# Fitting an antibody to primosomal replication protein N

How does a binder fit a surface where positive and negative charges sit side by side? On primosomal replication protein N from Alcaligenaceae, this site mixes arginines, acidic residues and small hydrophobic patches across strands and loops.

Target sequence: MNRVQLRLLLSEVQPLRYTPAGLSVLDLVLRHQSEVIEAAHPRQLDFELEARAIGEVAEALSRLELGSFIEVEGFLNSTRKDSRRLILHIQRFTVVASNSIIV

Starting antibody Fv: VH: QVQLVESGPALVKPTQTLTLTCSFSGFSLSTAAVTPSWIRQPPGKALEWLALIYWKDNAAYSSSLKTRLTISKDTSKSQVVLTMTNMDPVDTATYYCARAVFDYEDGYYYFDLWGRGTLVTVSS VL: QPVLTQPPSASGTPGQRVTISCSGSSSIIDYRGVSWYQQVPGTAPKLLIYGDDDRASGVPDRFSGSKSATSASLAISGLQSEDEADYYCAAYGFRGTYGYVFGGGTKLTVL

Here is the predicted structure of the unmutated complex.
């Protein structure tokens, strides 16, 4: 099982690129902020994450404005063979209105 | 059988616009398999990437030179054209046409085919 | 800003093994793979190695590549007089810059 679900801020987007077969590819940087409980202690999370999308998902993401909030589903893989750097492959997303904080 | 050949002026005066043409043979410019690119090399100096154009006509440019560069293609003539405005003696270089490869599966990016290059001298 | 650093020169005698290094940040070296180009003076560059260690078609197996997180190396075994050339590493970088970056080149002399 390799499934990741995150609510993320669209921080950086590279221009669309294409494979020789014509497949759209988009590289992005996304930002995550949340609070979780770990070992009975509240912990603030704030980190950046490299992401990639292909095909129709890439094209749709390329039309979003920076600073958009999205909820994504995808999987983790290395950036390339034999690398320890991870990248999130986005398989689908939805645009969310805001990251409401009602506690 | 696949070839790239650069053509254009050998001499350009300062402030003039340079226009270079890359002619492709052995394949069509209307396929995604071809990503024409331009790279230059000043005499005795390192290679510098300039621009590329995808089969859907979107382009990418060197960030330091993007305001001076335009790349376009004419599929009916099997040609790719680079225009560089406001030439200066520091732009004297050999200009190469090349084919870029982007291997999505392994994530590699490299230039597997190069033209012979054309020397452009910018001098009054 | 990503920078690929190579020694300006290297030398060896016929039959020896020579290595040429290429250093940079992991965001360049460990991102889209490192490629190596050979340029004989007065000619166009020729692809030798792509994806860190894959040989281009027609390149002898005495040319090999390797990498770590911040460094790549080109090795030439059984050095021959025709190997005298300039050698460039190159890579595509994402963070801090975009586009293709070449190293400064290494002039290899065969003594």
């Amino acid at each position: 099982m390799n499934r990741v679900q995150l609510r993320l801020l669209l921080s950086e987007v590279q221009p669309l690129r294409y494979t020789p077969a014509g497949l759209s590819v988009l590289d992005l940087v996304l930002r995550h902020q949340s609070e979780v409980i770990e070992a009975a202690h509240p912990r603030q999370l704030d980190f950046e994450l490299e992401a990639r999308a292909i095909g129709e998902v890439a094209e749709a993401l390329s039309r979003l404005e920076l600073g958009s909030f999205i909820e994504v589903e995808g999987f983790l893989n290395s950036t390339r063979k034999d690398s320890r750097r991870l990248i999130l492959h986005i398989q689908r997303f939805t645009v969310v209105a805001s990251n409401s904080i009602i506690v | 059988q696949v070839q790239l050949v650069e053509s254009g002026p050998a001499l350009v005066k300062p402030t003039q616009t340079l226009t270079l043409t890359c002619s492709f043979s052995g394949f069509s410019l209307s396929t995604a398999a071809v990503t024409p690119s331009w790279i230059r090399q000043p005499p005795g100096k390192a290679l510098e990437w300039l621009a590329l154009i995808y089969w859907k006509d979107n382009a990418a440019y060197s960030s330091s030179l993007k305001t001076r560069l335009t790349i376009s293609k004419d599929t009916s003539k099997s040609q790719v054209v680079l225009t560089m405005t406001n030439m200066d003696p520091v732009d004297t270089a050999t200009y190469y046409c090349a084919r870029a490869v982007f291997d999505y599966e392994d994530g590699y990016y490299y230039f597997d085919l190069w033209g012979r290059g054309t020397l452009v001298t910018v001098s009054s | 800003q990503p920078v690929l650093t190579q020694p300006p020169s290297a030398s060896g005698t016929p039959g020896q093994r020579v290595t040429i290094s290429c250093s940079g940040s992991s965001s360049i070296i460990d991102y889209r793979g490192v490629s190596w180009y050979q340029q004989v003076p007065g000619t166009a560059p020729k692809l030798l190695i792509y994806g860190d260690d894959d040989r281009a078609s027609g390149v002898p197996d005495r040319f090999s590549g390797s990498k770590s997180a911040t460094s790549a190396s080109l090795a030439i075994s059984g050095l021959q007089s025709e190997d005298e050339a300039d050698y460039y590493c190159a890579a595509y970088g994402f963070r801090g810059t975009y586009g293709y970056v070449f190293g400064g080149g290494t002039k290899l002399t065969v003594l």

All structures and outcomes here come from computation, not experiment. H: and L: mark the antibody's heavy and light chains, unprefixed residues belong to the target, and numbering runs sequentially along each chain.

## The Tyr18 edge and the Arg80 loop

Problem: Does swapping H:Tyr54 to Gln and H:Lys56 to Gln make the binder less sticky?

Solution: Yes, it is predicted to be less sticky. In the starting CDR-H2, both residues lie against Tyr18, and H:Tyr54 also meets Arg17. The variant cannot be placed reliably, perhaps because glutamines offer less nonpolar surface. The starting design stays.

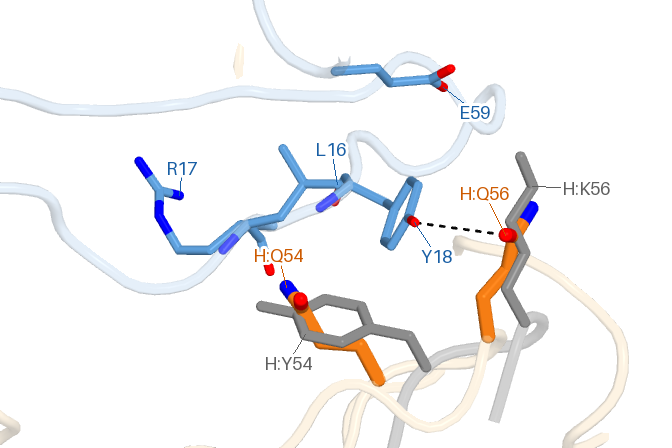
H:Tyr54 to Gln and H:Lys56 to Gln near Arg17 and Tyr18, with old side chains gray, new ones orange and target residues blue. Throughout, dashed lines are the polar contacts of just the one model drawn; the text follows the consensus of the predictions, so the two can differ.

Problem: Do H:Ala33 to Ser, H:Asn58 to Thr and L:Ser27 to Tyr improve or spoil binding?

Solution: They are expected to spoil it and are dropped. H:Ala33 originally shares a backbone hydrogen bond with Pro20, while H:Asn58 grazes Leu16 and Tyr18, and L:Ser27 grazes Arg85. No trustworthy arrangement emerges, and these contacts do not explain why.

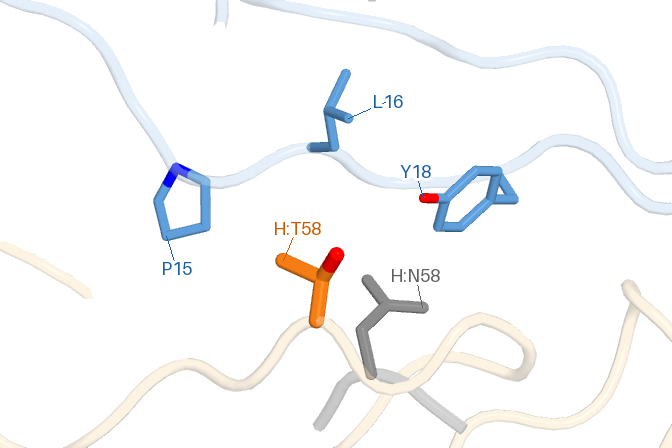
H:Asn58 to Thr beside Pro15, Leu16 and Tyr18.

Problem: Are L:Asp30 to Tyr, L:Gly33 to Asp and L:Phe94 to Gln together beneficial, detrimental or neutral?

Solution: Detrimental, by prediction. The swaps remove the carboxylate that pairs L:Asp30 with Arg80 and the L:Phe94 ring covering Gln14, Asp27, Leu28 and Val29. L:Gly33 only skims Arg80. With the new placement uncertain, lost packing is just one possible cause.

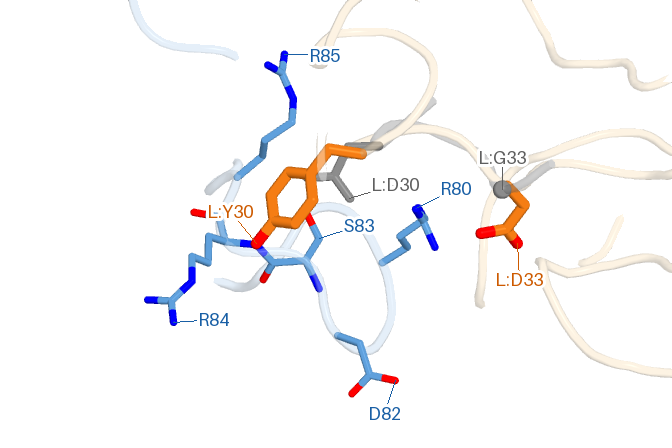
L:Asp30 to Tyr and L:Gly33 to Asp near Arg80 and Arg85, overlaid on the earlier pose.

Problem: Where do L:Ile29 to Met, L:Asp30 to Gly and L:Tyr31 to Trp land relative to the best design so far?

Solution: On par in the model, so none is kept. CDR-L1 gives up a salt bridge and a backbone hydrogen bond to Arg80. In exchange, the glycine backbone bonds to Thr79 and Ser83, and tryptophan rests on Asp27, Glu50, Thr79 and Ile87, where tyrosine made little contact. Gains and losses may cancel.

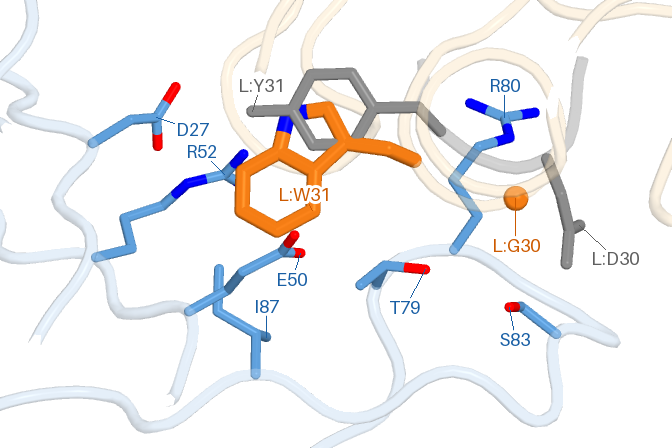
L:Tyr31 to Trp and L:Asp30 to Gly among Glu50, Thr79, Arg80 and Ile87.

Problem: Are H:Asn58 to Arg, H:Asp106 to Tyr and L:Phe94 to Thr favourable for binding?

Solution: No, they are computed to be unfavourable, with no dependable placement. Both heavy-chain positions start with only glancing contacts. L:Phe94 again loses its ring, and a small polar threonine probably cannot cover the strand around Val29.

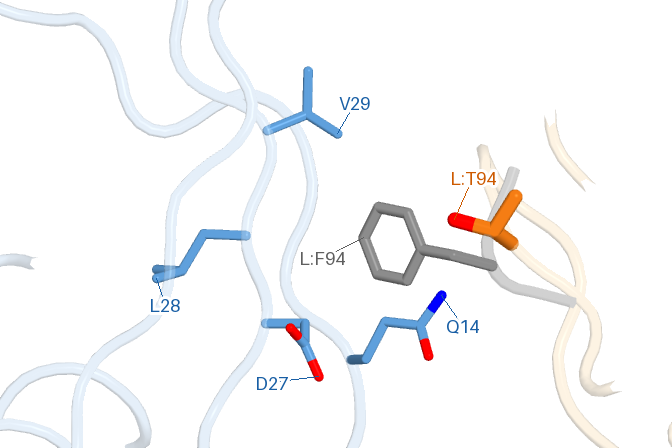
L:Phe94 to Thr against Gln14, Asp27, Leu28 and Val29.

Problem: How do H:Tyr54 to Glu and L:Ser26 to Phe stack up against the best design so far?

Solution: Behind it in predicted binding. Glutamate could in principle pair with Arg17, but it lacks tyrosine's flat face for Arg17 and Tyr18. L:Ser26 hardly reaches Arg85 to begin with. The new complex is too uncertain to reveal replacement contacts.

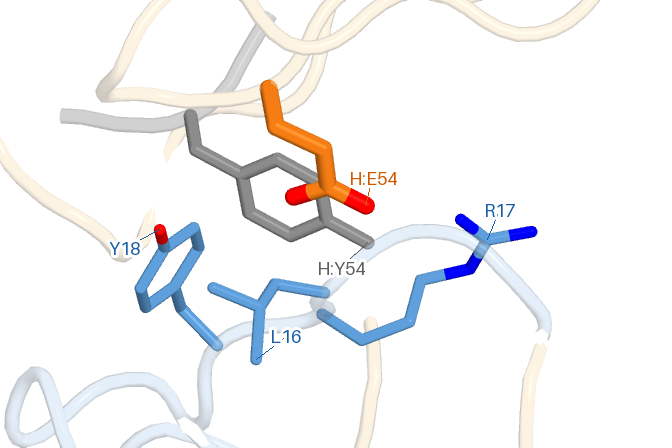
H:Tyr54 to Glu beside Leu16, Arg17 and Tyr18.

Problem: With L:Gly93 to Ile and L:Tyr98 to Pro, does the binder become less sticky?

Solution: No, it is modelled as about equally sticky, and neither swap is retained. Both new CDR-L3 residues merely brush Gln14, and the old ones contributed little. Elsewhere, H:Tyr109 gains contact with Arg17 while H:Ala33 loses its bond to Pro20.

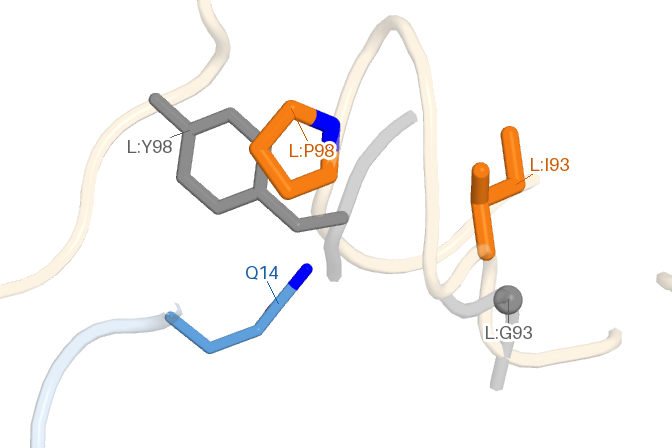
L:Tyr98 to Pro and L:Gly93 to Ile near Gln14.

Problem: Do H:Tyr54 to Arg and L:Asp52 to Trp tend to improve or spoil binding?

Solution: They tend to spoil predicted binding, and the starting design still stands. One swap replaces a ring with positive charge near Arg17; the other removes CDR-L2's salt bridge to Arg80. Either could explain why no convincing fit appears.

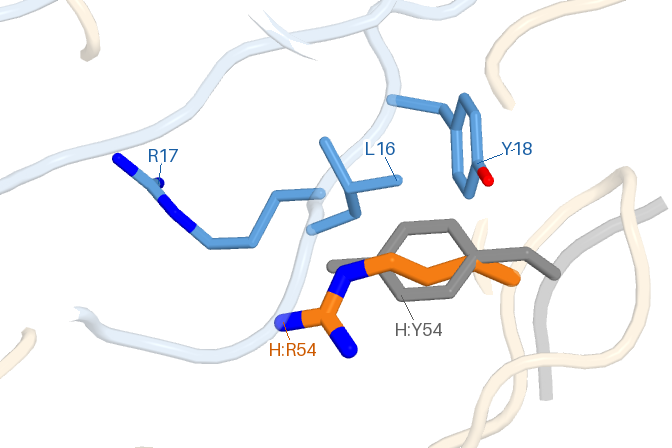
H:Tyr54 to Arg near Arg17 and Tyr18, overlaid on the earlier pose.

## The strands around Arg17, Asp27 and Arg52

Problem: Which label suits H:Tyr104 to Asp with L:Arg32 to Tyr: beneficial, detrimental or neutral?

Solution: Beneficial in the prediction, and both carry forward. L:Arg32 pairs with Asp27 but sits close to the positive Arg17 and Arg52. Tyrosine hydrogen-bonds to Asp27 and lies against Arg17, plausibly relieving repulsion. In CDR-H3, H:Asp104 keeps contact with Thr19 but gives up Val25 and Ile54. The two swaps' contributions cannot be separated.

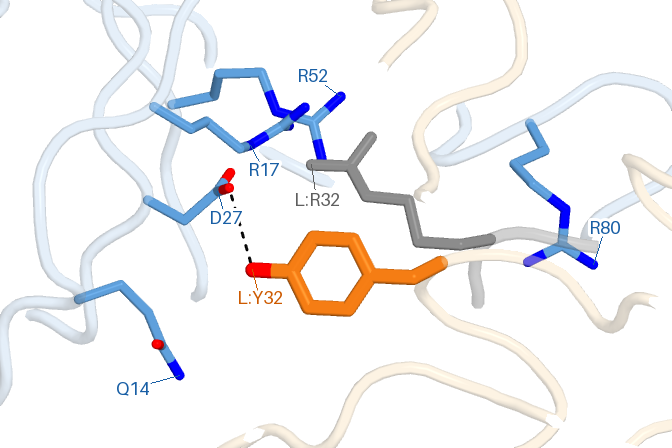
L:Arg32 to Tyr among Arg17, Asp27 and Arg52.

Problem: Where do H:Gly107 to Tyr and H:Tyr109 to Glu land relative to the best design so far?

Solution: Above it, as computed, so both are kept. Where glycine had no steady contact, H:Tyr107 covers Val25, Arg52 and Ile54, and its backbone bonds to Arg17. H:Glu109 replaces packing against Arg17 with a salt bridge. Covering the hydrophobic patch and matching the charge may both help.

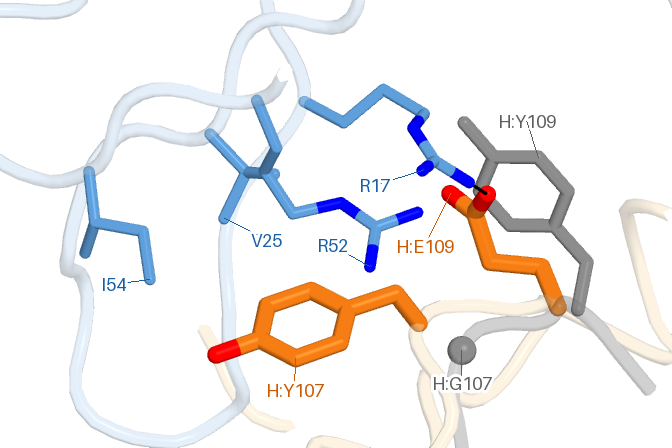
H:Gly107 to Tyr and H:Tyr109 to Glu with Arg17, Val25, Arg52 and Ile54.

Problem: Is it favourable to swap H:Asp104 to Tyr, H:Glu109 to Tyr and L:Tyr32 to Arg?

Solution: No, the prediction is strongly unfavourable. H:Tyr109 bonds to the Tyr18 backbone, but the salt bridge to Arg17 disappears just as L:Arg32 brings positive charge back beside Arg17 and Arg52. H:Tyr104 touches Thr19 without regaining Val25 or Ile54. Charge mismatch probably outweighs the restored pairing with Asp27.

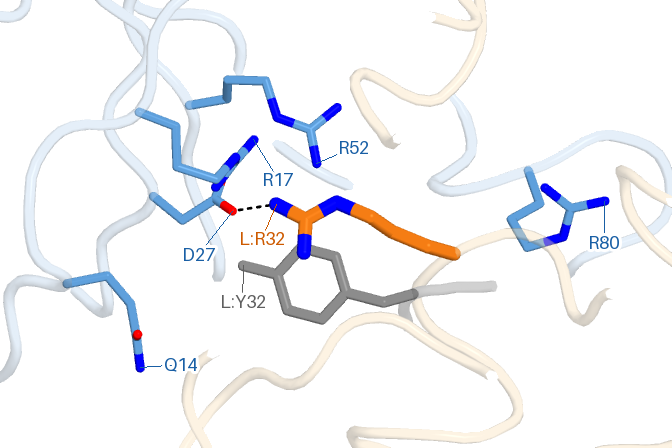
L:Tyr32 to Arg among Arg17, Asp27 and Arg52.

Problem: How does a design with H:Phe102 to Ile and H:Tyr108 to Leu compare with the best design so far?

Solution: It falls behind in modelled binding. H:Phe102 spans Arg17 through Pro20, whereas isoleucine reaches only Arg17, and H:Asp104 also loses Thr19 and Pro20. H:Leu108 makes fuller contact with Arg80, apparently too little to compensate.

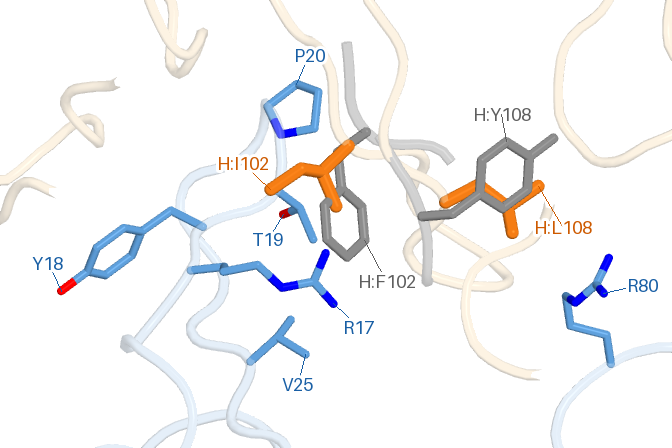
H:Phe102 to Ile and H:Tyr108 to Leu with Arg17 through Pro20 and Arg80.

Problem: Do H:Asp106 to Pro and L:Tyr32 to Glu leave the binder less sticky?

Solution: Yes, less sticky by prediction. L:Glu32 forms salt bridges with Arg17 and Arg52, but faces the negative Asp27 that tyrosine hydrogen-bonded. Either charge at this position thus seems to meet a repelling neighbour. Proline may also cost something, since it loses H:Asp106's bond to the Lys81 backbone and most contact with Arg80.

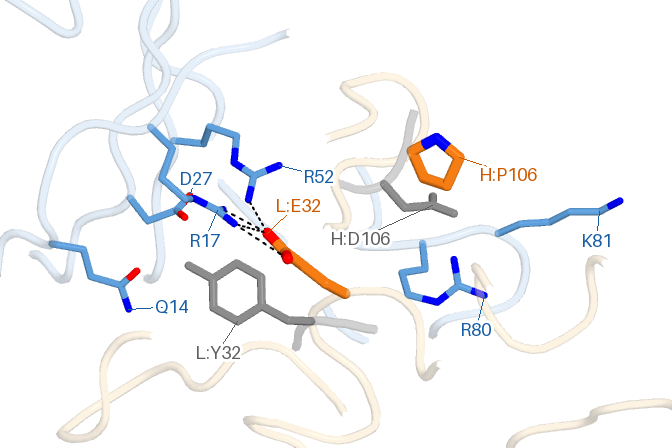
L:Tyr32 to Glu and H:Asp106 to Pro with Arg17, Asp27, Arg52, Arg80 and Lys81.

Problem: Would H:Tyr107 to Arg, L:Asp30 to Glu and L:Tyr98 to Phe improve or spoil binding?

Solution: They are expected to spoil it. H:Arg107 retains the backbone bond to Arg17 but abandons Val25 and Ile54 and puts like charge beside Arg52. That likely outweighs the salt bridge L:Glu30 gains with Arg85. L:Phe98 rests on Pro15 as tyrosine does.

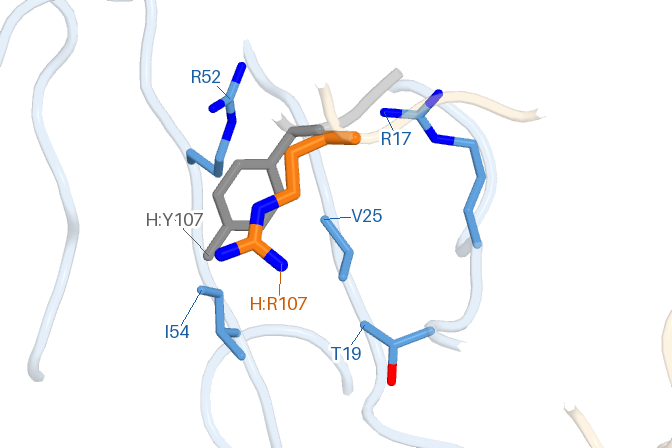
H:Tyr107 to Arg near Arg17, Val25, Arg52 and Ile54.

## The Pro20 turn and the light-chain rim

Problem: Taken together, are H:Ala33 to Trp, H:Phe102 to Leu and L:Gly51 to Tyr beneficial, detrimental or neutral?

Solution: Detrimental in the model, so they are set aside. H:Trp33 still meets Pro20, while H:Leu102 trades Pro20 for Val25. L:Tyr51 leans on Arg80 in place of glycine's backbone bond. Many contacts survive, and they offer no clear explanation.

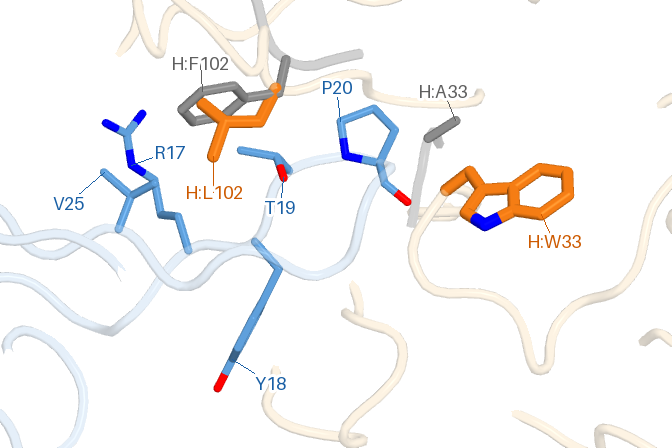
H:Phe102 to Leu and H:Ala33 to Trp around Arg17 through Pro20 and Val25.

Problem: Where do H:Ala32 to Pro, H:Ala33 to Gly and L:Tyr31 to Phe land against the best design so far?

Solution: Above it in predicted binding, and all three are kept. H:Pro32 settles against Pro20 and Gly22, which alanine only grazed, and H:Gly33 exchanges Pro20 packing for a backbone hydrogen bond with Thr19. Rigid proline beside flexible glycine may help CDR-H1 follow this turn. L:Phe31 keeps Glu50, Thr79 and Ile87 but loses Arg85. No single swap can be credited.

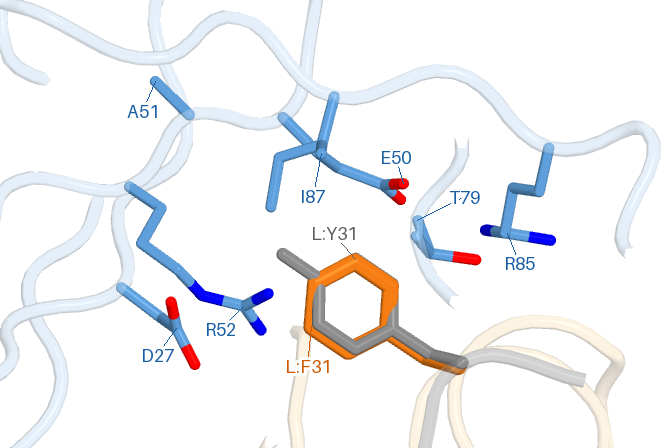
L:Tyr31 to Phe among Glu50, Thr79, Arg85 and Ile87.

Problem: Are H:Trp55 to Tyr, L:Tyr92 to Arg and L:Gly93 to Val favourable for binding?

Solution: They are predicted to be roughly neutral and are not adopted. H:Tyr55 holds Tyr18 but loses Gly22. L:Arg92 gains a hydrogen bond to Gln14 while bringing like charge near Arg17, and L:Val93 loses glycine's backbone bond to Gln14. With H:Asp106 now forming a salt bridge to Arg80, the changes appear to balance.

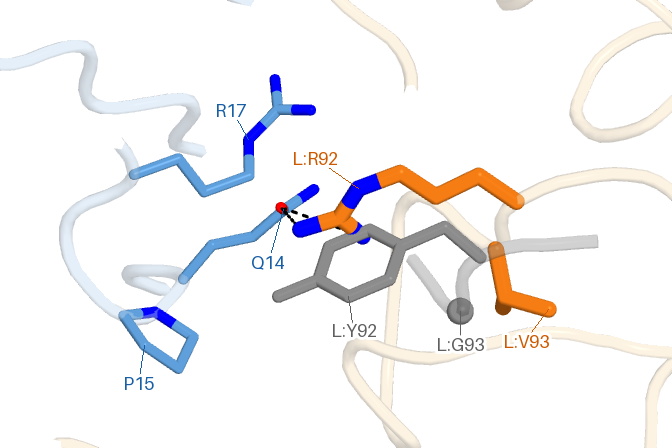
L:Tyr92 to Arg and L:Gly93 to Val near Gln14, Pro15 and Arg17.

## The whole interface

The best design overall carries H:Pro32, H:Gly33, H:Asp104, H:Tyr107, H:Glu109, L:Phe31 and L:Tyr32. It is predicted to bind far better than the start, with a confidently modelled interface.

Final sequence: VH: QVQLVESGPALVKPTQTLTLTCSFSGFSLSTPGVTPSWIRQPPGKALEWLALIYWKDNAAYSSSLKTRLTISKDTSKSQVVLTMTNMDPVDTATYYCARAVFDDEDYYEYFDLWGRGTLVTVSS VL: QPVLTQPPSASGTPGQRVTISCSGSSSIIDFYGVSWYQQVPGTAPKLLIYGDDDRASGVPDRFSGSKSATSASLAISGLQSEDEADYYCAAYGFRGTYGYVFGGGTKLTVL

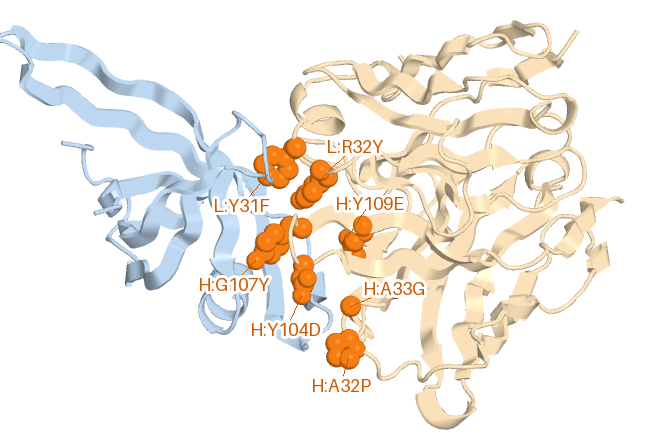
The final complex, with the target pale blue, the binder pale orange and side chains that differ from the start as orange spheres.

The predictions favour aromatic rings across this site: H:Tyr54 on Arg17 and Tyr18, H:Phe102 along Arg17 through Pro20, H:Tyr107 over Val25 and Ile54, L:Phe31 against Thr79 and Ile87, and L:Phe94 by Val29. They favour acids at H:Glu109 and L:Asp52, facing Arg17 and Arg80, but a neutral hydrogen-bonding ring at L:Tyr32, where opposite target charges meet. Proline and glycine in CDR-H1 appear to suit the Pro20 turn.

Because the swaps come in groups, these preferences remain inferences. The predictions argue against replacing the rings at H:Tyr54, H:Phe102 and L:Phe94, putting either charge at L:Tyr32, or bringing positive charge beside Arg52.